Mutations in a minibinder against flagellar protein FliL

A phenylalanine on a strand of FliL, a flagellar protein from Sedimenticola, lay beneath two helices of a 64-residue minibinder. All structures and binding outcomes described here were computed, not measured.

Target sequence, possibly one domain of the protein: MLLSTLLIFTTLQLFAADSDNEESAGLAYYELTPSIVVNVKGRAKYIRCDVQLMTQDGSNLPAISLHAPALRHELLLLLSDQDGPKIRTTKGKEKLRKQALKALRRVMKELAGDEMIDDLFFTTYLVQ

Starting binder: MNLDPKELAKIMYEISKKYGMSPGKAFYIAYIIANEVLGKKKAEKFMRKFQFYFWEFQEEDANQ

Here is the predicted structure of the unmutated complex.
Amino acid sequence: MLLSTLLIFTTLQLFAADSDNEESAGLAYYELTPSIVVNVKGRAKYIRCDVQLMTQDGSNLPAISLHAPALRHELLLLLSDQDGPKIRTTKGKEKLRKQALKALRRVMKELAGDEMIDDLFFTTYLVQ
Amino acid sequence: MNLDPKELAKIMYEISKKYGMSPGKAFYIAYIIANEVLGKKKAEKFMRKFQFYFWEFQEEDANQ
């Protein structure tokens, strides 16, 4: 009962409060669109993924958005250097996620003076 | 209170499909719930499992 009530209340707040409110000053996200499709090494042909960035400070979103092309370019470089069979494994997927987060934090540090990005998710992940 | 990453991933995946919510927003909502219930450190670990199960549900649909 209590968990269900908390879930409903939290969900309604997020829908109603979207990016228009001061709630964007806390945990916020930025989706790198469109999907990234890159040829990989090894016997696999490519990876298709959607990438979401998370920040604990929503005031970072304008800077992340401004530098999104550089972030996307860095991801393309990182992904094209991957071994396709390896990144299909559970361990390989998590290693790649960590590598991507580190690389994008470095780009933001260099371009904006702050790493800004606190987490990274592959919200879609296919290696063919 | 037990917050199960597989069950939440199923719920969020089905909502995302049915109502056209982006997967990114589904992950964001899940992260907020995990933070409130588990605290920041445990929420990070929870989200690693959540992401894995969300991928499994995506893959199951792609194979149908």

That phenylalanine was target F121, covered by binder helices 2 and 3. Below, residues belong to the binder unless marked as the target's.

1. The first candidate combined K25H, M47L and E59Y. K25 had contacted target F15 and E31, M47 target F121, and E59 target K93. Applied to this binder, the mutations were predicted to be highly detrimental. No reliable pose emerged, leaving the cause unresolved.

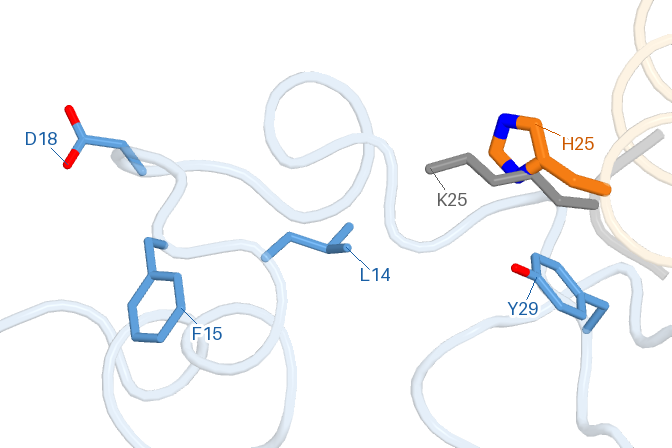
K25H near target F15, D18 and Y29, with the old side chain gray, the new one orange and target residues blue. Throughout, dashed lines are the polar contacts of just the one model drawn; the text goes by what most predictions agree on, which may be fewer bonds.

2. G24R and M47V altered a glycine whose backbone hydrogen-bonded to target Q52 and the methionine against target F121. With both, the binder was expected to bind far less tightly. It could not be placed with confidence; arginine may have needed more room than the glycine site offered.

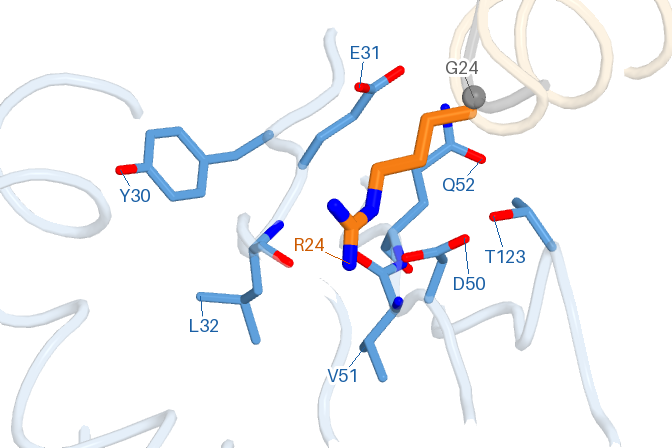
G24R, laid onto the earlier pose, near target E31, Q52 and T123.

3. Y28F, Y31R and F54Y changed three aromatics. Y28 had touched target L27, A28, Y29 and M54; Y31, target L27, M54, D119 and F121; and F54, only marginally, target T123. The computed verdict was unfavorable. R31 formed a salt bridge with target D119 but left target F121, while F28 lost a hydrogen bond to the target L27 backbone. The charge pair perhaps could not replace a ring's packing.

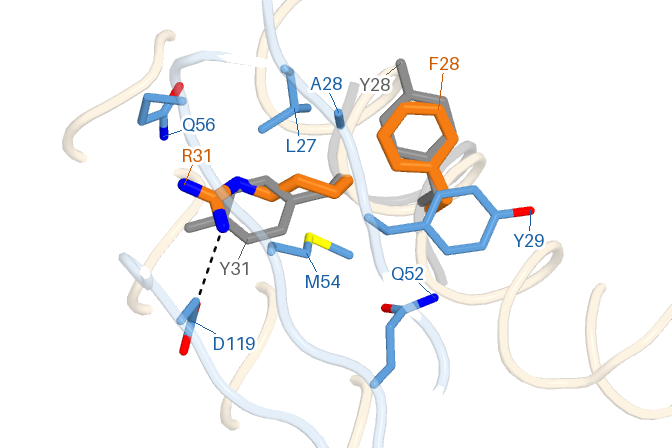
Y28F and Y31R near target L27, Y29, M54 and D119.

4. Y28F and Y31H replaced the same two tyrosines over target L27 and M54. The prediction was that they strengthened binding, and this became the best design so far. H31 hydrogen-bonded to target Y29, F28 reached target E22, E23 and S24, and K40 and E44 met target Q56. Since candidate 3 shared Y28F, histidine's compact polar ring plausibly mattered, although F54Y also differed.

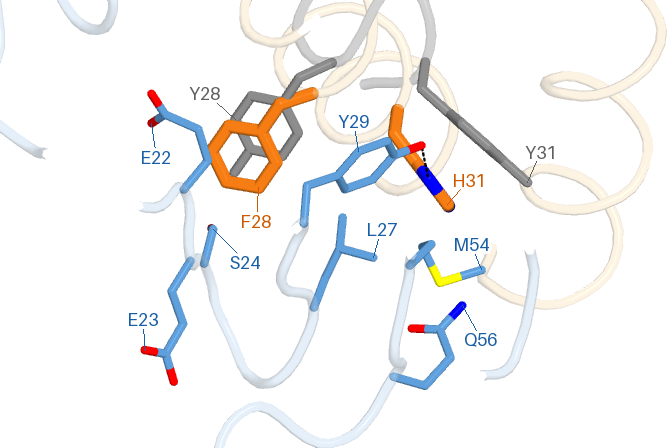
Y28F and Y31H near target E22, L27, Y29 and M54.

5. Next came F27N, M47V and W55F. F27 and M47 had covered target F121, while W55 lay against target K93, F122 and Y125. Under these mutations, predicted affinity fell sharply. N27 hydrogen-bonded to target Q52 but abandoned target F121 and T123, and F55 shifted to target T124 and Y125. Uncovering the target's phenylalanine was a likely cost.

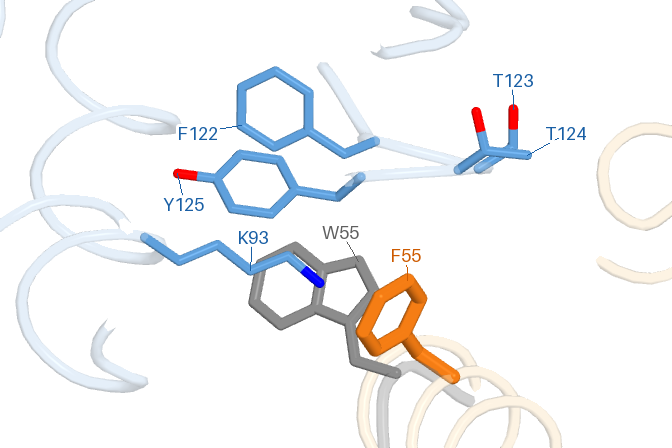
W55F near target K93, F122 and Y125.

6. This candidate carried I15M, F28R and E59D. I15 had no stable contact, F28 touched target residues including L27 and Y29, and E59 paired with target K93. Swapping these in gave a much weaker binder in the model. M15 reached target F9 and L12, and R28 paired with target D20 but left target L27. D59 scarcely reached target K93, suggesting that aspartate was too short.

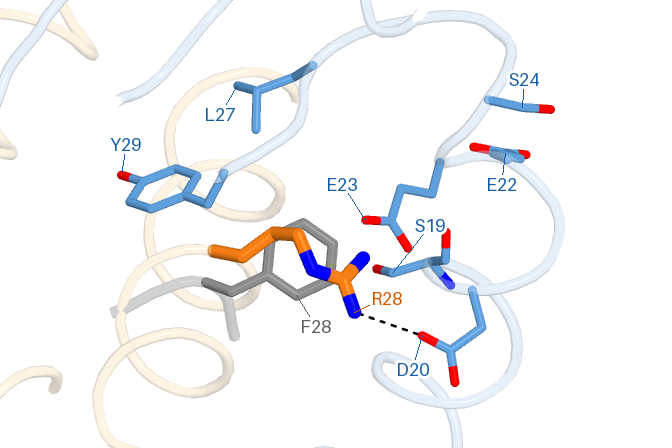
F28R near target S19, D20, L27 and Y29.

7. N35H, E44R and E59D altered a glancing contact with target L27, a hydrogen bond to target Q56 and the salt bridge to target K93, respectively. Together they were predicted to be detrimental. R44 paired with target D119, but H35 made no lasting contact and D59 again fell short. The new salt bridge apparently did not offset the losses.

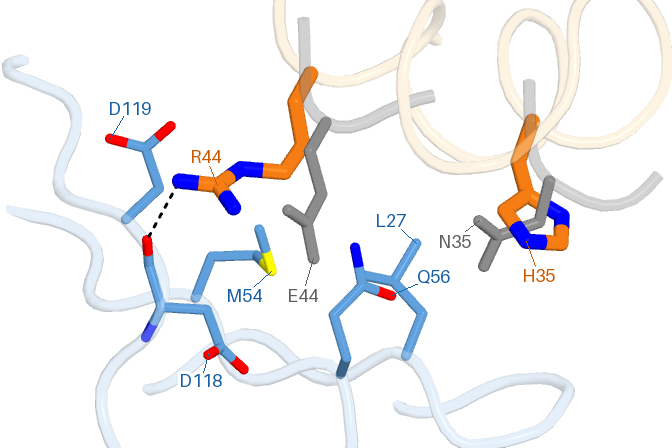
E44R and N35H near target L27, Q56, D118 and D119.

8. F28Y and W55Y changed the rings beside target L27 and F122, respectively. With them, the binder was expected to bind less tightly. Y28 lost target E22, E23 and S24, neither Y55 nor Q51 bonded to the target F122 backbone, and E59 lost its salt bridge. Losses on either helix could have been responsible.

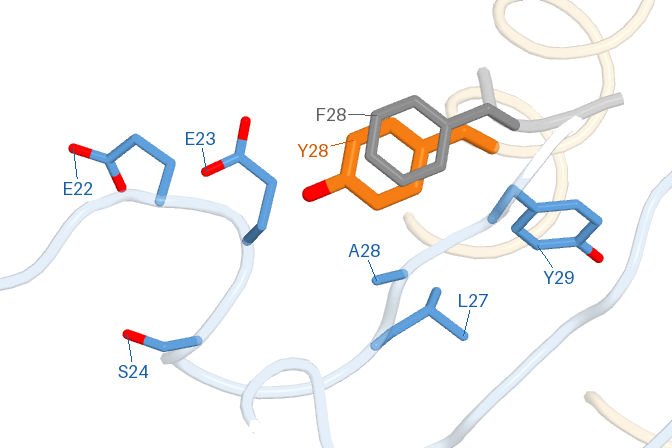
F28Y near target E22, S24, L27 and Y29.

9. F28Y was then paired with W55F, again replacing the phenylalanine beside target L27 and the tryptophan bonded to the target F122 backbone. The modelled verdict was unfavorable. F55 kept tryptophan's packing partners without its hydrogen bond, and Y28 again lost target E22 through S24. The shared F28Y was a possible cause, but was not isolated.

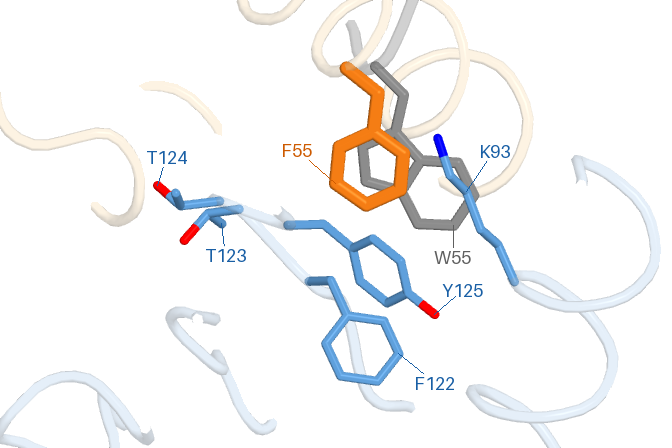
W55F beside target K93 and F122 through Y125.

10. I32K and Q58K replaced residues touching target S24 and the target T123 backbone. The calculation suggested that they weakened binding. K58 kept the backbone hydrogen bond and added one to target T124, whereas K32 only grazed target L27. Losing isoleucine's nonpolar packing may have outweighed that gain.

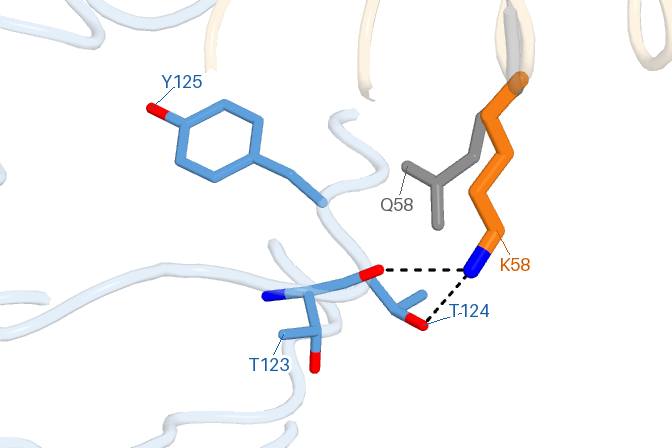
Q58K near target T123, T124 and Y125.

11. N35F, Q51I and E59D came together. N35 had grazed target L27, Q51 had touched target F121 and bonded to the target F122 backbone, and E59 had paired with target K93. Under these mutations, computed affinity dropped steeply. No dependable pose was available to explain this, though isoleucine's side chain cannot hydrogen-bond as glutamine's does.

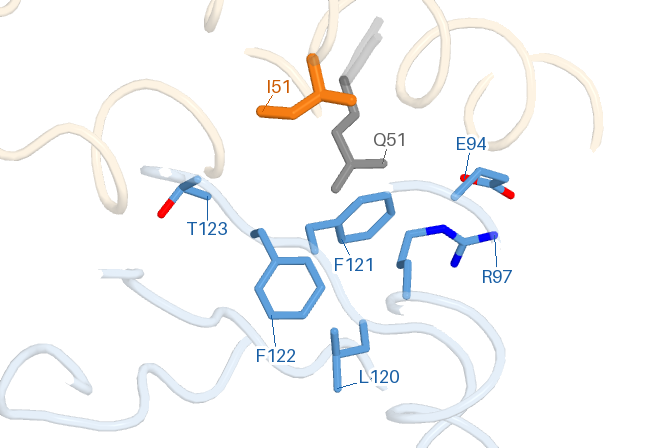
Q51I near target R97, F121 and F122.

12. F28D and Q51R put charges where the binder had met target L27 and Y29, and target F121 and F122, respectively. The swap left a far weaker predicted binder, with no trustworthy pose. Burying charges against these largely nonpolar patches was probably costly.

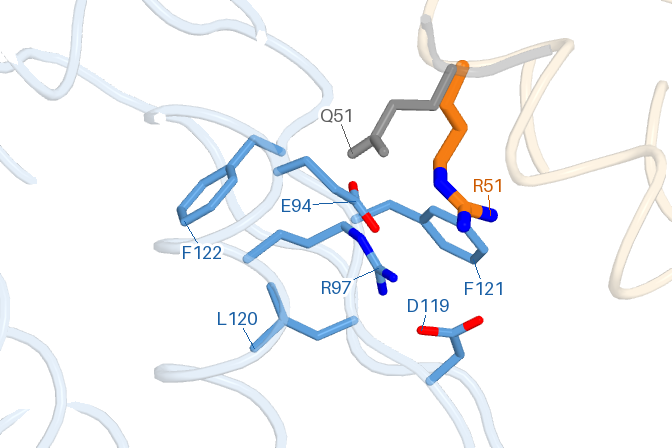
Q51R, laid onto the earlier pose, near target R97, F121 and F122.

13. Q51N and W55L shrank two residues hydrogen-bonded to the target F122 backbone. Applied together, they were predicted to be beneficial, and both were carried forward. N51 retained its bond; L55 made none but lay along target F122 through Y125, and Q58 gained packing against target T124. Leucine's fit along the strand may have compensated for tryptophan's bond.

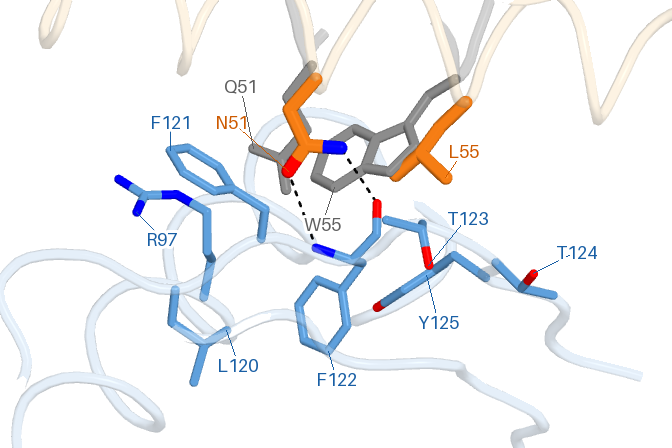
W55L and Q51N beside target F121 through Y125.

14. P23Y, N51Q and F52L changed residues touching target T123, target F121 and F122, and target T90, respectively. With these, the binder was expected to bind more tightly, becoming the best design so far. Y23 extended to target T124, while Q51 and L52 kept their predecessors' partners. Tyrosine's broader coverage offered one explanation, but no mutation was tested alone.

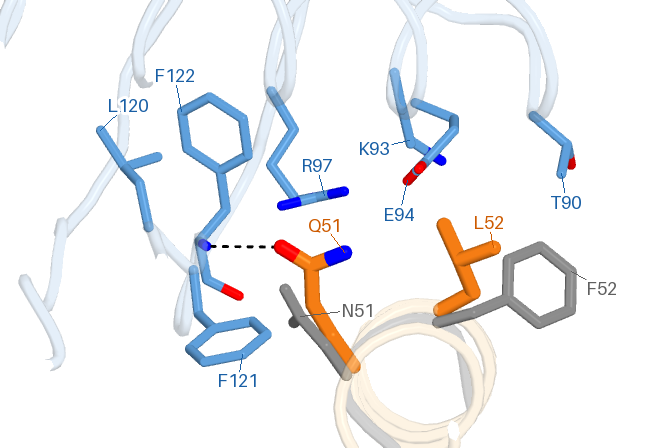
N51Q and F52L near target T90, F121 and F122.

15. G24D, F28H and L55Y followed. G24 had grazed target Q52, F28 had covered target L27 and Y29, and L55 had lined target F122 through Y125. The predicted verdict was strongly unfavorable. Despite new hydrogen bonds from D24 and Y55, D24 sat near the like-charged target E31, and H28 lost target L27. Repulsion and reduced packing probably both contributed.

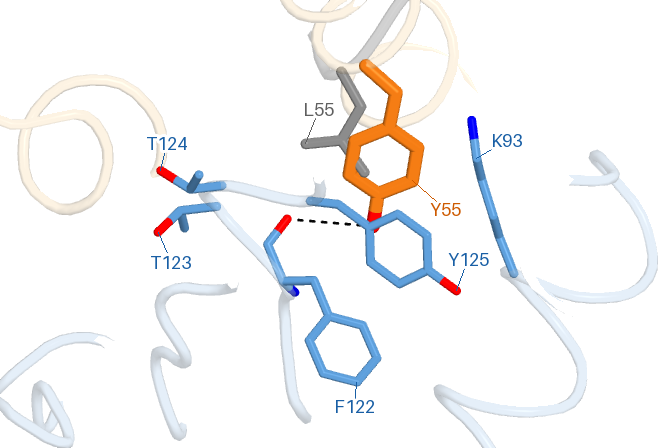
L55Y near target K93, F122 and Y125.

16. Y23I and H31N removed the ring over target T123 and T124 and the one over target L27, Y29 and M54. The prediction was that they greatly weakened binding. I23 kept only target T123, and N31 made faint contacts, with no hydrogen bond to target Y29. Both side chains seemed too small to cover their patches.

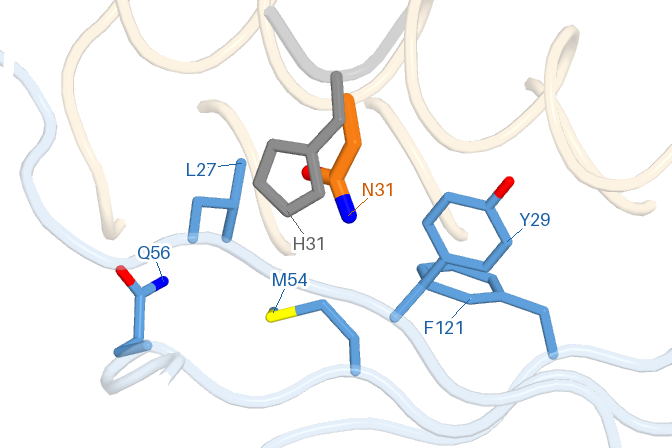
H31N near target L27, Y29 and M54.

17. Y23P, G24D and F28A altered residues beside target T124, Q52 and L27, respectively. Under this combination, modelled affinity went down sharply. P23 lost target T124, A28 scarcely reached target Y29, and D24 again approached target E31. Lost aromatic packing and charge repulsion were the likely reasons.

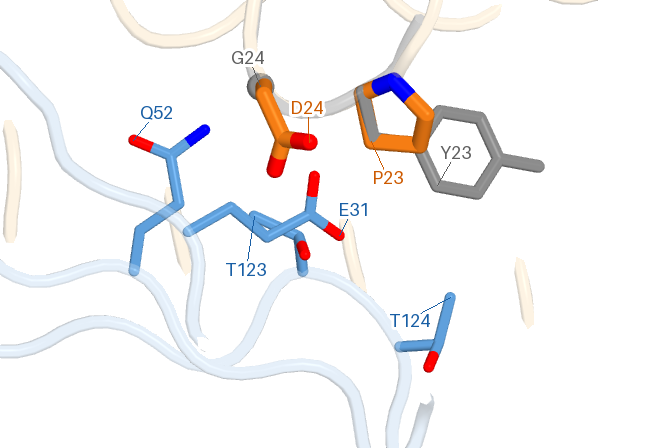
Y23P and G24D near target E31, Q52, T123 and T124.

18. F27I and R48N replaced a ring touching target Y29, F121 and T123, and an arginine paired with target D119 beside target R97. Swapping them in produced a weaker predicted binder. I27 lost target F121, N48 traded the salt bridge for a hydrogen bond to target R97, and Q51 lost its backbone partner. Relieving the repulsion between arginines apparently did not repay those losses.

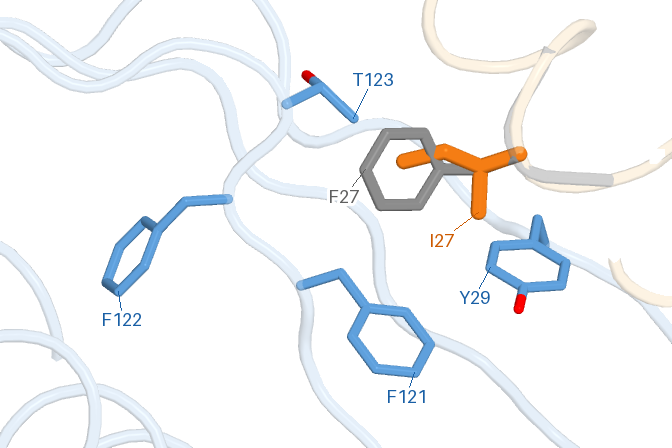
F27I near target Y29, F121 and T123.

Candidate 14 was the best design overall. It carried P23Y, Y28F, Y31H, F52L and W55L, and was predicted to bind far better than the starting binder.

Final binder: MNLDPKELAKIMYEISKKYGMSYGKAFFIAHIIANEVLGKKKAEKFMRKFQLYFLEFQEEDANQ

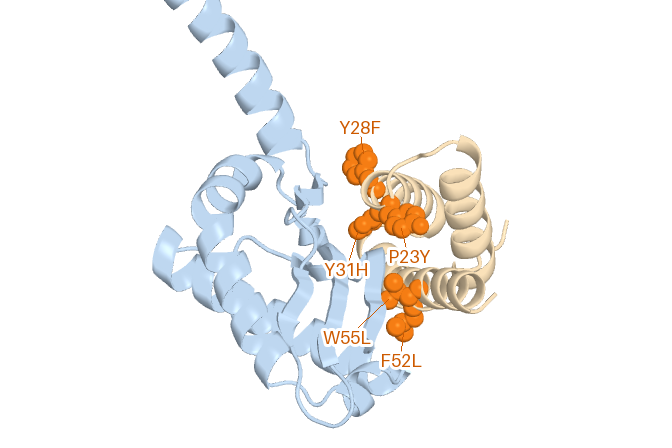
The final complex, with the target pale blue, the binder pale orange and side chains that differ from the start as orange spheres.

The predictions favored a binder that covered the target strand from F121 to Y125 and the neighboring target patch of L27, Y29 and M54. On helix 2, this meant rings: tyrosine at 23, phenylalanine at 27 and 28, and histidine at 31, hydrogen-bonded to target Y29. On helix 3, it meant methionine at 47 against target F121, an amide at 51 bonded to the target F122 backbone, and leucine at 52 and 55. Around these, E44, R48, Q58 and E59 made polar contacts with target Q56, D119, T123 and K93, respectively.

Because mutations always came in groups, individual preferences remained inferences. The predictions argued against large or acidic replacements for G24, charged or small residues at 28, loss of the rings at 27 and 31, loss of the amide at 51, and shortening E59 to aspartate. New salt bridges or hydrogen bonds generally did not rescue candidates that gave up nonpolar packing on these patches.